The target is the phosphocarrier protein HPr from Negativicutes: MCQTVHCAVKGRLVGFRFILDGSDCIMTQEVVTIENKTGIHARPASIFVQTATKFKSKIQLKAKGKTVDAKSILMIMSLGLVKGTEITILADGPDEADAVKALKDLVDSKFGEE

The starting design is a 68-residue minibinder: DLSELDRFALDAINYVDDNGLDGDDAARTGRALFKRNFEDYAKNNPVSDYMREKFEKFTEILVKALKQ

Predicted complex (target, then binder):
Amino acid sequence: MCQTVHCAVKGRLVGFRFILDGSDCIMTQEVVTIENKTGIHARPASIFVQTATKFKSKIQLKAKGKTVDAKSILMIMSLGLVKGTEITILADGPDEADAVKALKDLVDSKFGEE
Amino acid sequence: DLSELDRFALDAINYVDDNGLDGDDAARTGRALFKRNFEDYAKNNPVSDYMREKFEKFTEILVKALKQ
């Protein structure tokens, strides 16, 4: 199933297509759940941010009603992401689809942890 | 600039991880490194009250994250 996301203005994201309200809203997002037993502590947060920083796109992480810069390790850690927390990864830029996929795969793989 | 605080935090975390520190040792060492780098930055750059306030707040966040 295609898990693509669209601009979050008032619509929902649908694939790579950007069809909402005549605006050229080009972004991708993905919803994923934290599976690490200890959540996103210092090491997983470091891996996440270093991976995110490799992409040119603007990347945001939304959780617990807050949206933070996914390239800021202090902001990521400030969210207190525990096992079972649902997060949304949003990317807007030339490599947005690759960014979202890479970060989703990283979360799904539990940052290489058990 | 708050991006410097992110860099100091990342450097502290990487050091702790590279040296196999955990628990209280990781928190103590990471805090010391974060503070040292901030103080070194402050010697050569103006630091606003806002940045100093964020440094204090982020110190506690870093310590908590490293104790995990």
């Amino acid at each position: 199933m295609c898990q693509t996301v669209h601009c979050a203005v008032k619509g929902r994201l649908v694939g790579f297509r950007f069809i909402l309200d005549g605006s050229d809203c080009i972004m991708t997002q993905e919803v994923v759940t934290i599976e690490n037993k200890t959540g996103i502590h210092a090491r997983p947060a470091s891996i996440f941010v270093q991976t995110a920083t490799k992409f040119k796109s603007k990347i945001q992480l939304k959780a617990k009603g807050k949206t933070v810069d996914a390239k800021s390790i202090l902001m990521i850690m400030s969210l207190g992401l525990v096992k079972g927390t649902e997060i949304t990864i949003l990317a807007d830029g030339p490599d947005e689809a690759d960014a979202v996929k890479a970060l989703k795969d990283l979360v799904d793989s539990k940052f290489g942890e058990e | 600039d708050l991006s410097e605080l992110d860099r100091f935090a990342l450097d502290a975390i990487n050091y702790v991880d590279d040296n196999g520190l955990d628990g209280d040792d990781a928190a103590r060492t990471g805090r010391a490194l974060f503070k040292r780098n901030f103080e070194d930055y402050a010697k050569n750059n103006p630091v606003s009250d806002y940045m100093r306030e964020k440094f204090e707040k982020f110190t506690e966040i870093l310590v908590k994250a490293l104790k995990q």

The site on HPr is mostly helical, with nonpolar A42, I73, L74 and M77 alongside polar H41, R43, S46 and S72. The binder meets it with helix 1 (D6, A9, L10, I13, N14, D17), helix 3 (F58, I61, A65, L66) and the terminal Q68. All structures and binding outcomes here are computed, not measured. Mutations are always in the binder, and each variant is made from the running best and compared with it.

## Variant 1: positions 58, 61, 62

The mutations are F to Y at position 58, I to R at 61 and L to Y at 62. F58 rests on target L74 and M75, I61 on target M77 and S78, and L62 grazes M77. Predicted engagement of the target wanes sharply. No reliable pose emerges, perhaps because this largely nonpolar patch resists added charge and bulk.

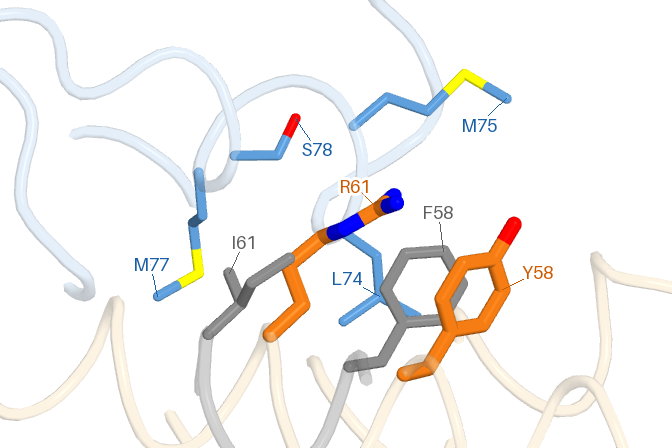
Mutations I61R and F58Y near target L74, M75, M77 and S78, with old side chains gray, new ones orange and target residues blue. Only one of the repeated predictions is pictured each time, with dashes for its possible hydrogen bonds; some don't hold up in repeat predictions, and the text doesn't count them.

## Variant 2: position 5

The mutation is L to M at position 5, where leucine just reaches target L74. Binding-wise, the variant is predicted to improve, and it becomes the running best. Methionine touches L74 just as lightly, so the contacts leave the gain unexplained.

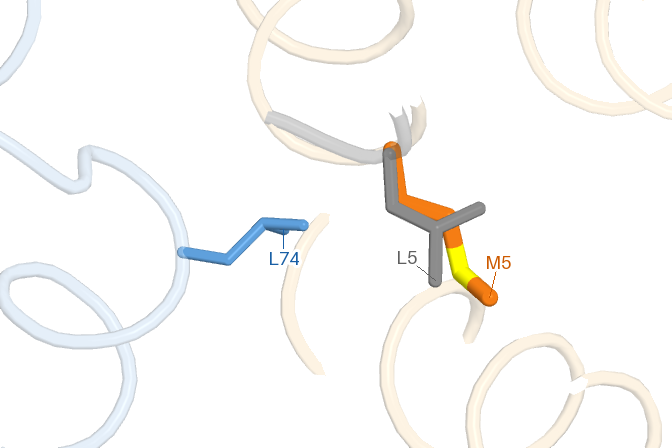
Mutation L5M near target L74.

## Variant 3: position 6

D to Q at position 6 replaces an aspartate that hydrogen-bonds to target S72 and the L74 backbone. In simulations, this variant binds far less favorably than the running best. Glutamine bonds instead to the target backbone at K71 and I73, and binder A65 loses its backbone bond to target A42. The longer, neutral side chain probably seats the binder differently.

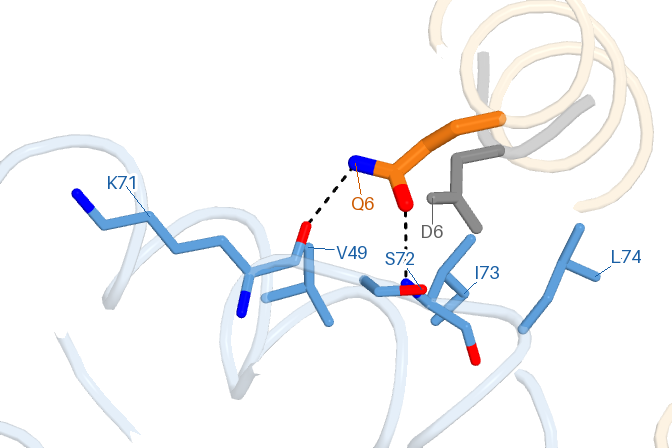
Mutation D6Q near target V49, K71, S72, I73 and L74.

## Variant 4: positions 66, 68

L to E at position 66 and Q to M at 68 alter residues lying against target A42 and H41, respectively. When the pair is modeled, the complex is greatly destabilized. The binder's placement becomes uncertain. Charge beside nonpolar A42 may be costly, but neither mutation is tested alone.

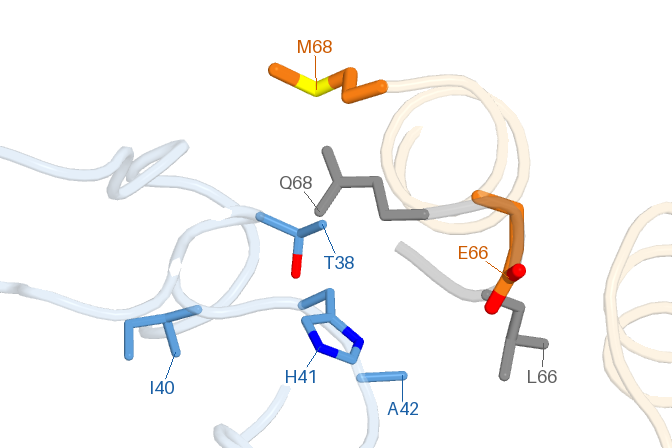
Mutations Q68M and L66E, overlaid on the earlier pose, near target T38, I40, H41 and A42.

## Variant 5: positions 6, 9, 17

This variant combines D to S at position 6, A to L at 9 and D to H at 17. D6 bonds to target S72 and L74, A9 touches L74, and D17 forms a salt bridge with target R43. The binder is now predicted to bind far less readily. It finds no dependable pose, plausibly because both aspartate anchors disappear.

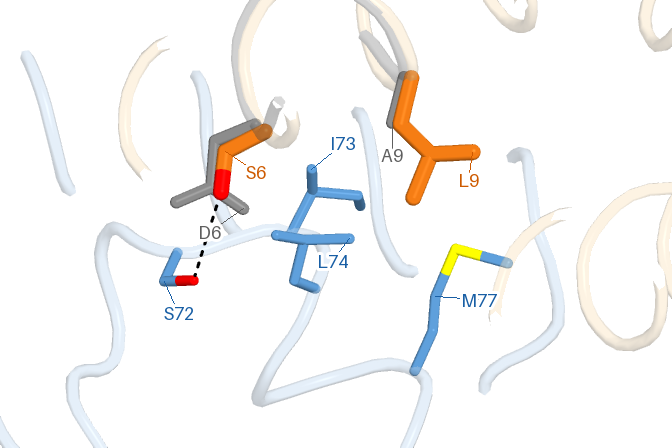
Mutations D6S and A9L near target S72, I73, L74 and M77.

## Variant 6: positions 6, 10, 65

D to E at position 6 accompanies L to H at 10 and A to L at 65. D6 holds target S72 and L74, L10 covers target S46, Q50 and I73, and A65 sits against target A42 and M77. Modeled engagement falls steeply. No trustworthy pose remains, and longer side chains at 6 and 65 or polarity at 10 could each contribute.

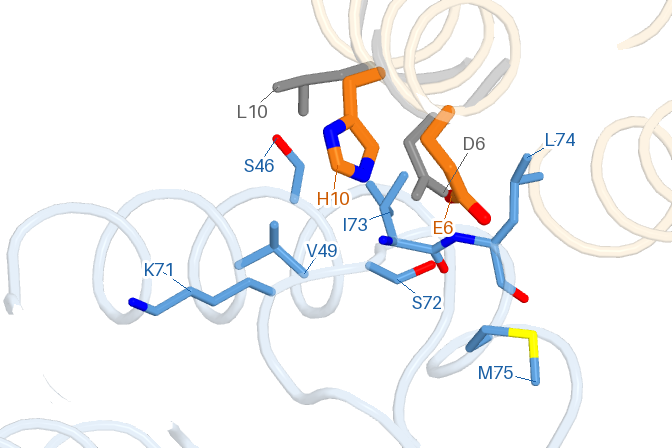
Mutations D6E and L10H, overlaid on the earlier pose, near target S46, V49 and K71 through M75.

## Variant 7: positions 5, 13, 17

The mutations are M to L at position 5, I to V at 13 and D to L at 17. M5 brushes target L74, I13 contacts target A42, I73 and M77, and D17 pairs with target R43. Binding-wise, the prediction is about unchanged, so M5, I13 and D17 stay. V13 loses M77, L17 leans on R43, and binder N14 gains a hydrogen bond to target Q50. Gains and losses may cancel.

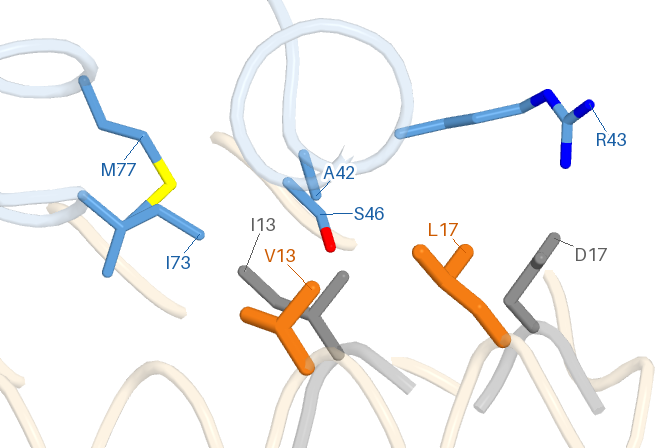
Mutations I13V and D17L near target A42, R43, S46, I73 and M77.

## Variant 8: position 16

V to A at position 16 trims a residue with no lasting target contact. In simulations, the variant binds about as favorably as the running best, and it is not kept. Binder D6 adds contact with target I73, but A16 stays off the interface, which probably explains the tolerance.

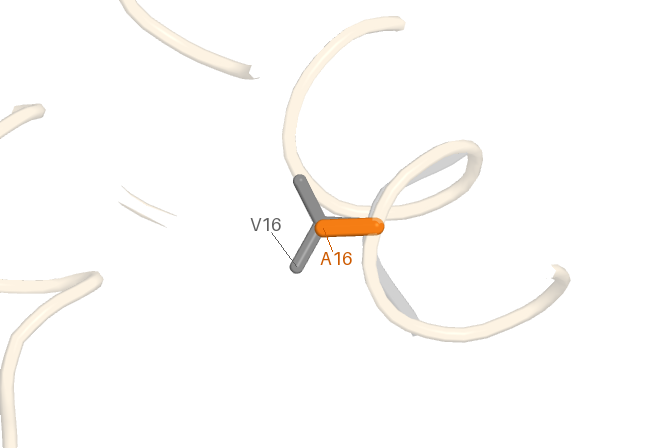
Mutation V16A, with no target residue close enough to draw.

## Variant 9: position 62

L to V at position 62 shortens a residue that skims target M77. When this is modeled, the complex is essentially unaffected, and L62 stays. Valine lightly touches target L74 and M77, and binder D6 adds packing against L74. A smaller aliphatic group apparently suffices.

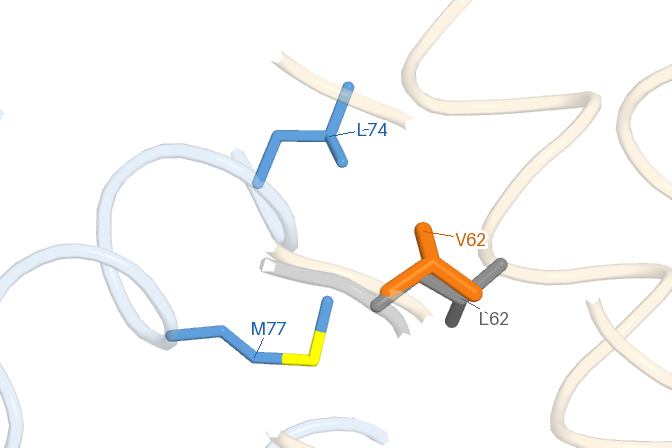
Mutation L62V near target L74 and M77.

## Variant 10: position 6

D to A at position 6 changes the partner of target S72 and the L74 backbone. The binder is now expected to bind much less readily. No clear pose forms, likely because a methyl group cannot replace the carboxylate's hydrogen bonds.

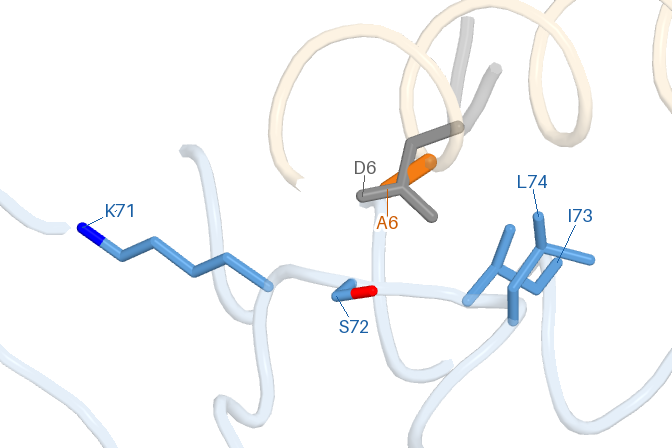
Mutation D6A near target K71, S72, I73 and L74.

## Variant 11: positions 2, 13

L to M at position 2 joins I to V at 13. L2 has no stable contact, while I13 meets target A42, I73 and M77. Predicted engagement intensifies, making this the running best. M2 reaches target M75, and V13 keeps A42 and I73 but releases M77. The added nonpolar contact may help, though neither mutation is isolated.

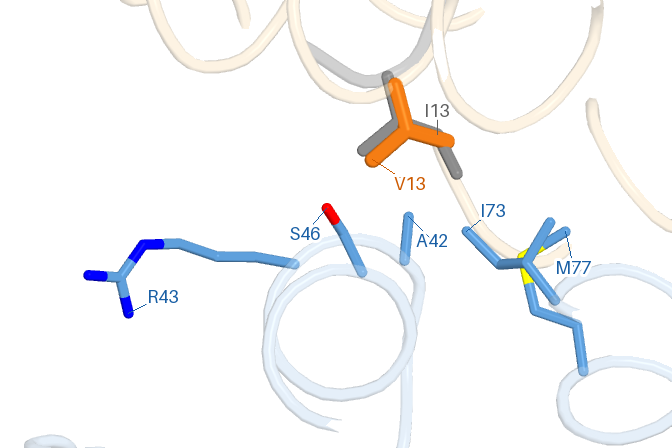
Mutation I13V near target A42, R43, S46, I73 and M77.

## Variant 12: positions 23, 58, 61

The mutations are G to D at position 23, F to Y at 58 and I to L at 61. G23 lies off the interface, F58 touches target L74 and M75, and I61 touches target M77 and S78. Binding-wise, the variant is predicted to be impaired. Y58 and L61 keep those partners, and L61 adds L74. However, binder M2 loses M75, and binder D6 and A65 lose bonds to the target backbone at I73 and A42. Local repacking may disturb these distant contacts.

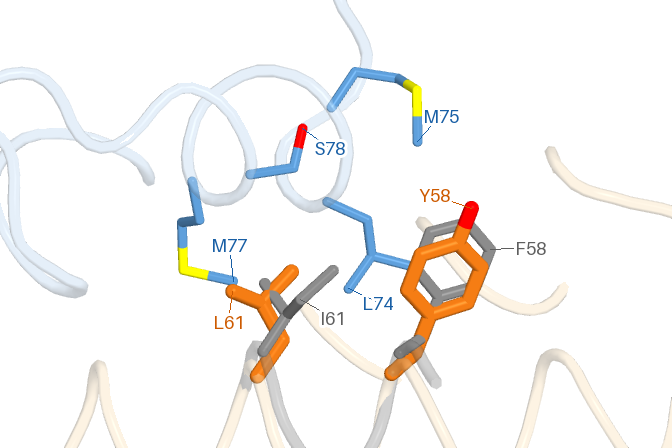
Mutations I61L and F58Y near target L74, M75, M77 and S78.

## Variant 13: positions 2, 6, 62

M to I at position 2 comes with D to E at 6 and L to E at 62. M2 touches target M75, D6 bonds to target S72, I73 and L74, and L62 grazes target M77. In simulations, the variant binds far less favorably than the running best. Its pose is unresolved. Glutamate may be too long at 6, too polar at 62, or both.

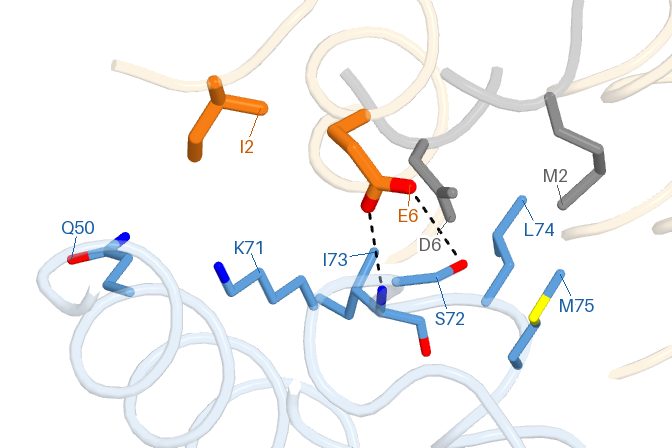
Mutations D6E and M2I near target Q50 and K71 through M75.

## Variant 14: positions 2, 6

M to L at position 2 and D to L at 6 alter the contact with target M75 and the bonds around target S72. When both are modeled, the complex is severely destabilized. No convincing pose appears, plausibly because leucine's side chain cannot hydrogen-bond at 6.

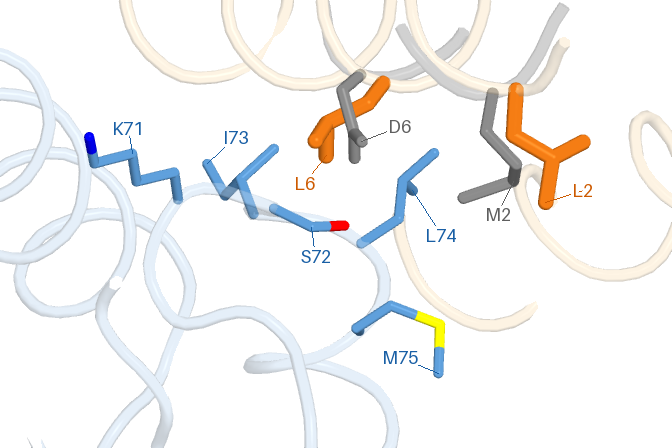
Mutations D6L and M2L, overlaid on the earlier pose, near target K71 through M75.

## Variant 15: position 6

D to P at position 6 replaces the side chain bonded to target S72, I73 and L74. The binder is now predicted to bind far less readily. Proline rests against S72 and L74 without hydrogen bonds, and binder M2 loses target M75. Packing alone seems insufficient, and proline may also strain the helix.

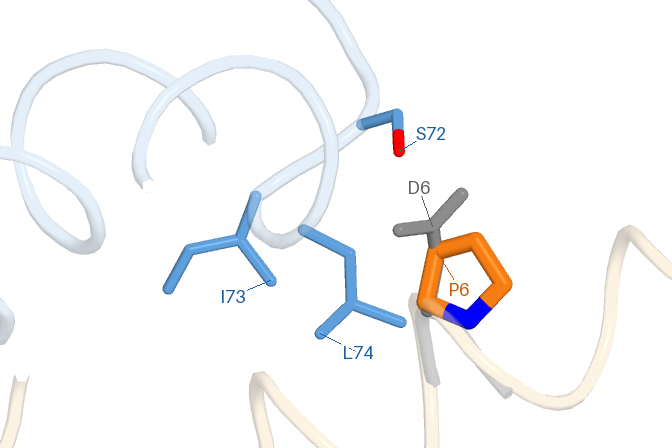
Mutation D6P near target S72, I73 and L74.

## Variant 16: positions 6, 61

D to N at position 6 and I to M at 61 alter the bonds around target S72 and the packing against target M77 and S78. Computed engagement drops steeply. The pose shifts: N6 bonds to the target's K71 and I73 backbone, binder M61 and L62 settle on target L74, and contacts with target M75 and the A42 backbone are lost. The resemblance to glutamine at 6 suggests that charge matters, although M61 may contribute.

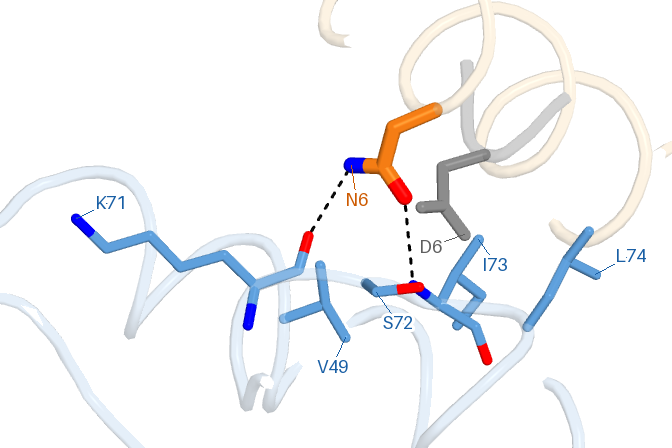
Mutation D6N near target V49, K71, S72, I73 and L74.

## Variant 17: positions 4, 53, 58

The mutations are E to D at position 4, E to A at 53 and F to N at 58. Neither glutamate contacts the target consistently, while F58 lies on target L74 and M75. When these are modeled, the complex is stabilized, and the variant becomes the running best. D4 and A53 remain off the interface, N58 keeps only L74, and binder M2 also loses M75. These contacts do not explain the gain, and no single mutation can be credited.

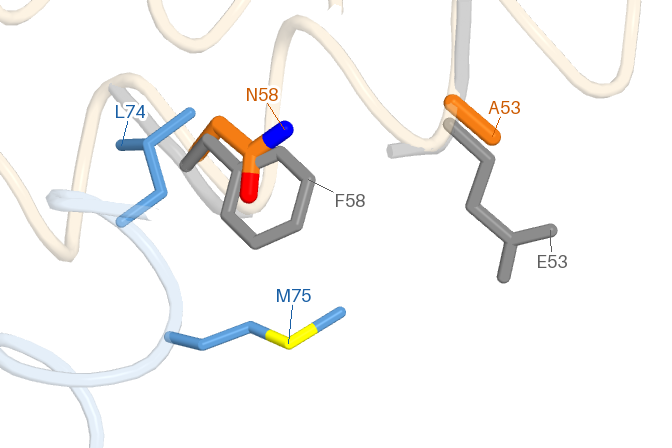
Mutations F58N and E53A, with target L74 and M75.

## Variant 18: position 62

L to Y at position 62 enlarges a residue at the edge of target M77. The binder is now expected to bind much less readily. Tyrosine only brushes target L74 and M77, while binder M5 packs against L74. The contacts reveal little, but the ring may crowd the binder's own helices.

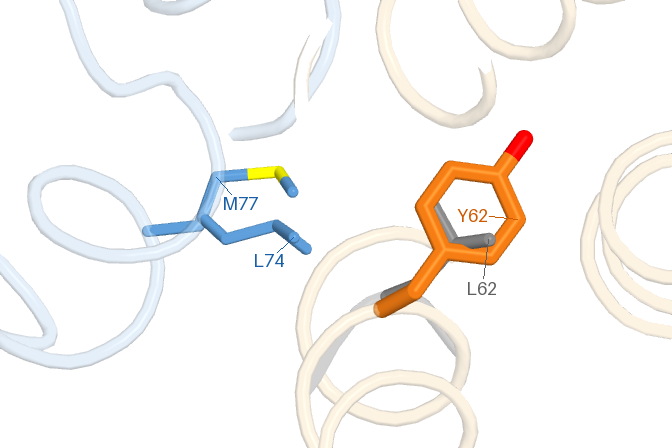
Mutation L62Y near target L74 and M77.

## What this target wants

The overall best is variant 17, predicted to bind far better than the start: DMSDMDRFALDAVNYVDDNGLDGDDAARTGRALFKRNFEDYAKNNPVSDYMRAKFEKNTEILVKALKQ

It carries M2, D4, M5, V13, A53 and N58, and its interface is modeled with confidence.

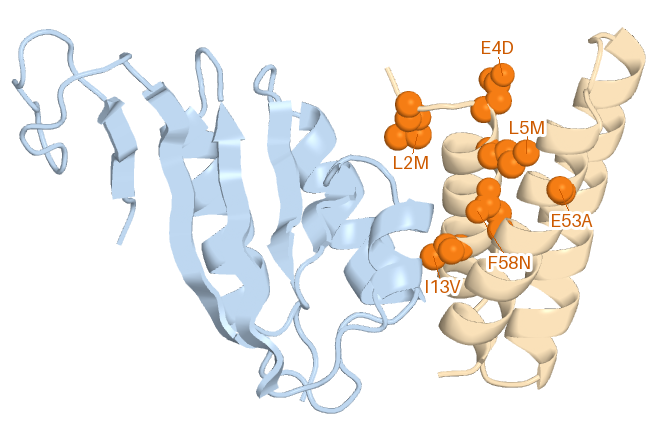
The final complex, with the target pale blue, the binder pale orange and side chains changed from the start as orange spheres.

Above all, the predictions favor aspartate at binder position 6, bonded to target S72 and the backbone of I73 and L74. A short carboxylate likely suits the exposed backbone NH groups where this target helix begins. Every variant replacing it fares far worse, including glutamine, alanine and proline alone.

Around this anchor, the favored design keeps aliphatic side chains at 9, 10, 13, 61, 65 and 66 over target A42, I73, L74 and M77, with binder A65 also bonding backbone to backbone with A42. At the polar edge, binder N14 bonds to target S46 and Q50, binder Q68 meets target H41, and binder D17 pairs with target R43, though that salt bridge appears replaceable. Position 58 need not be aromatic, and 62 accepts leucine or valine. The predictions argue against tyrosine at 62 and, less certainly because those mutations come in groups, against charge at 61, 62 or 66.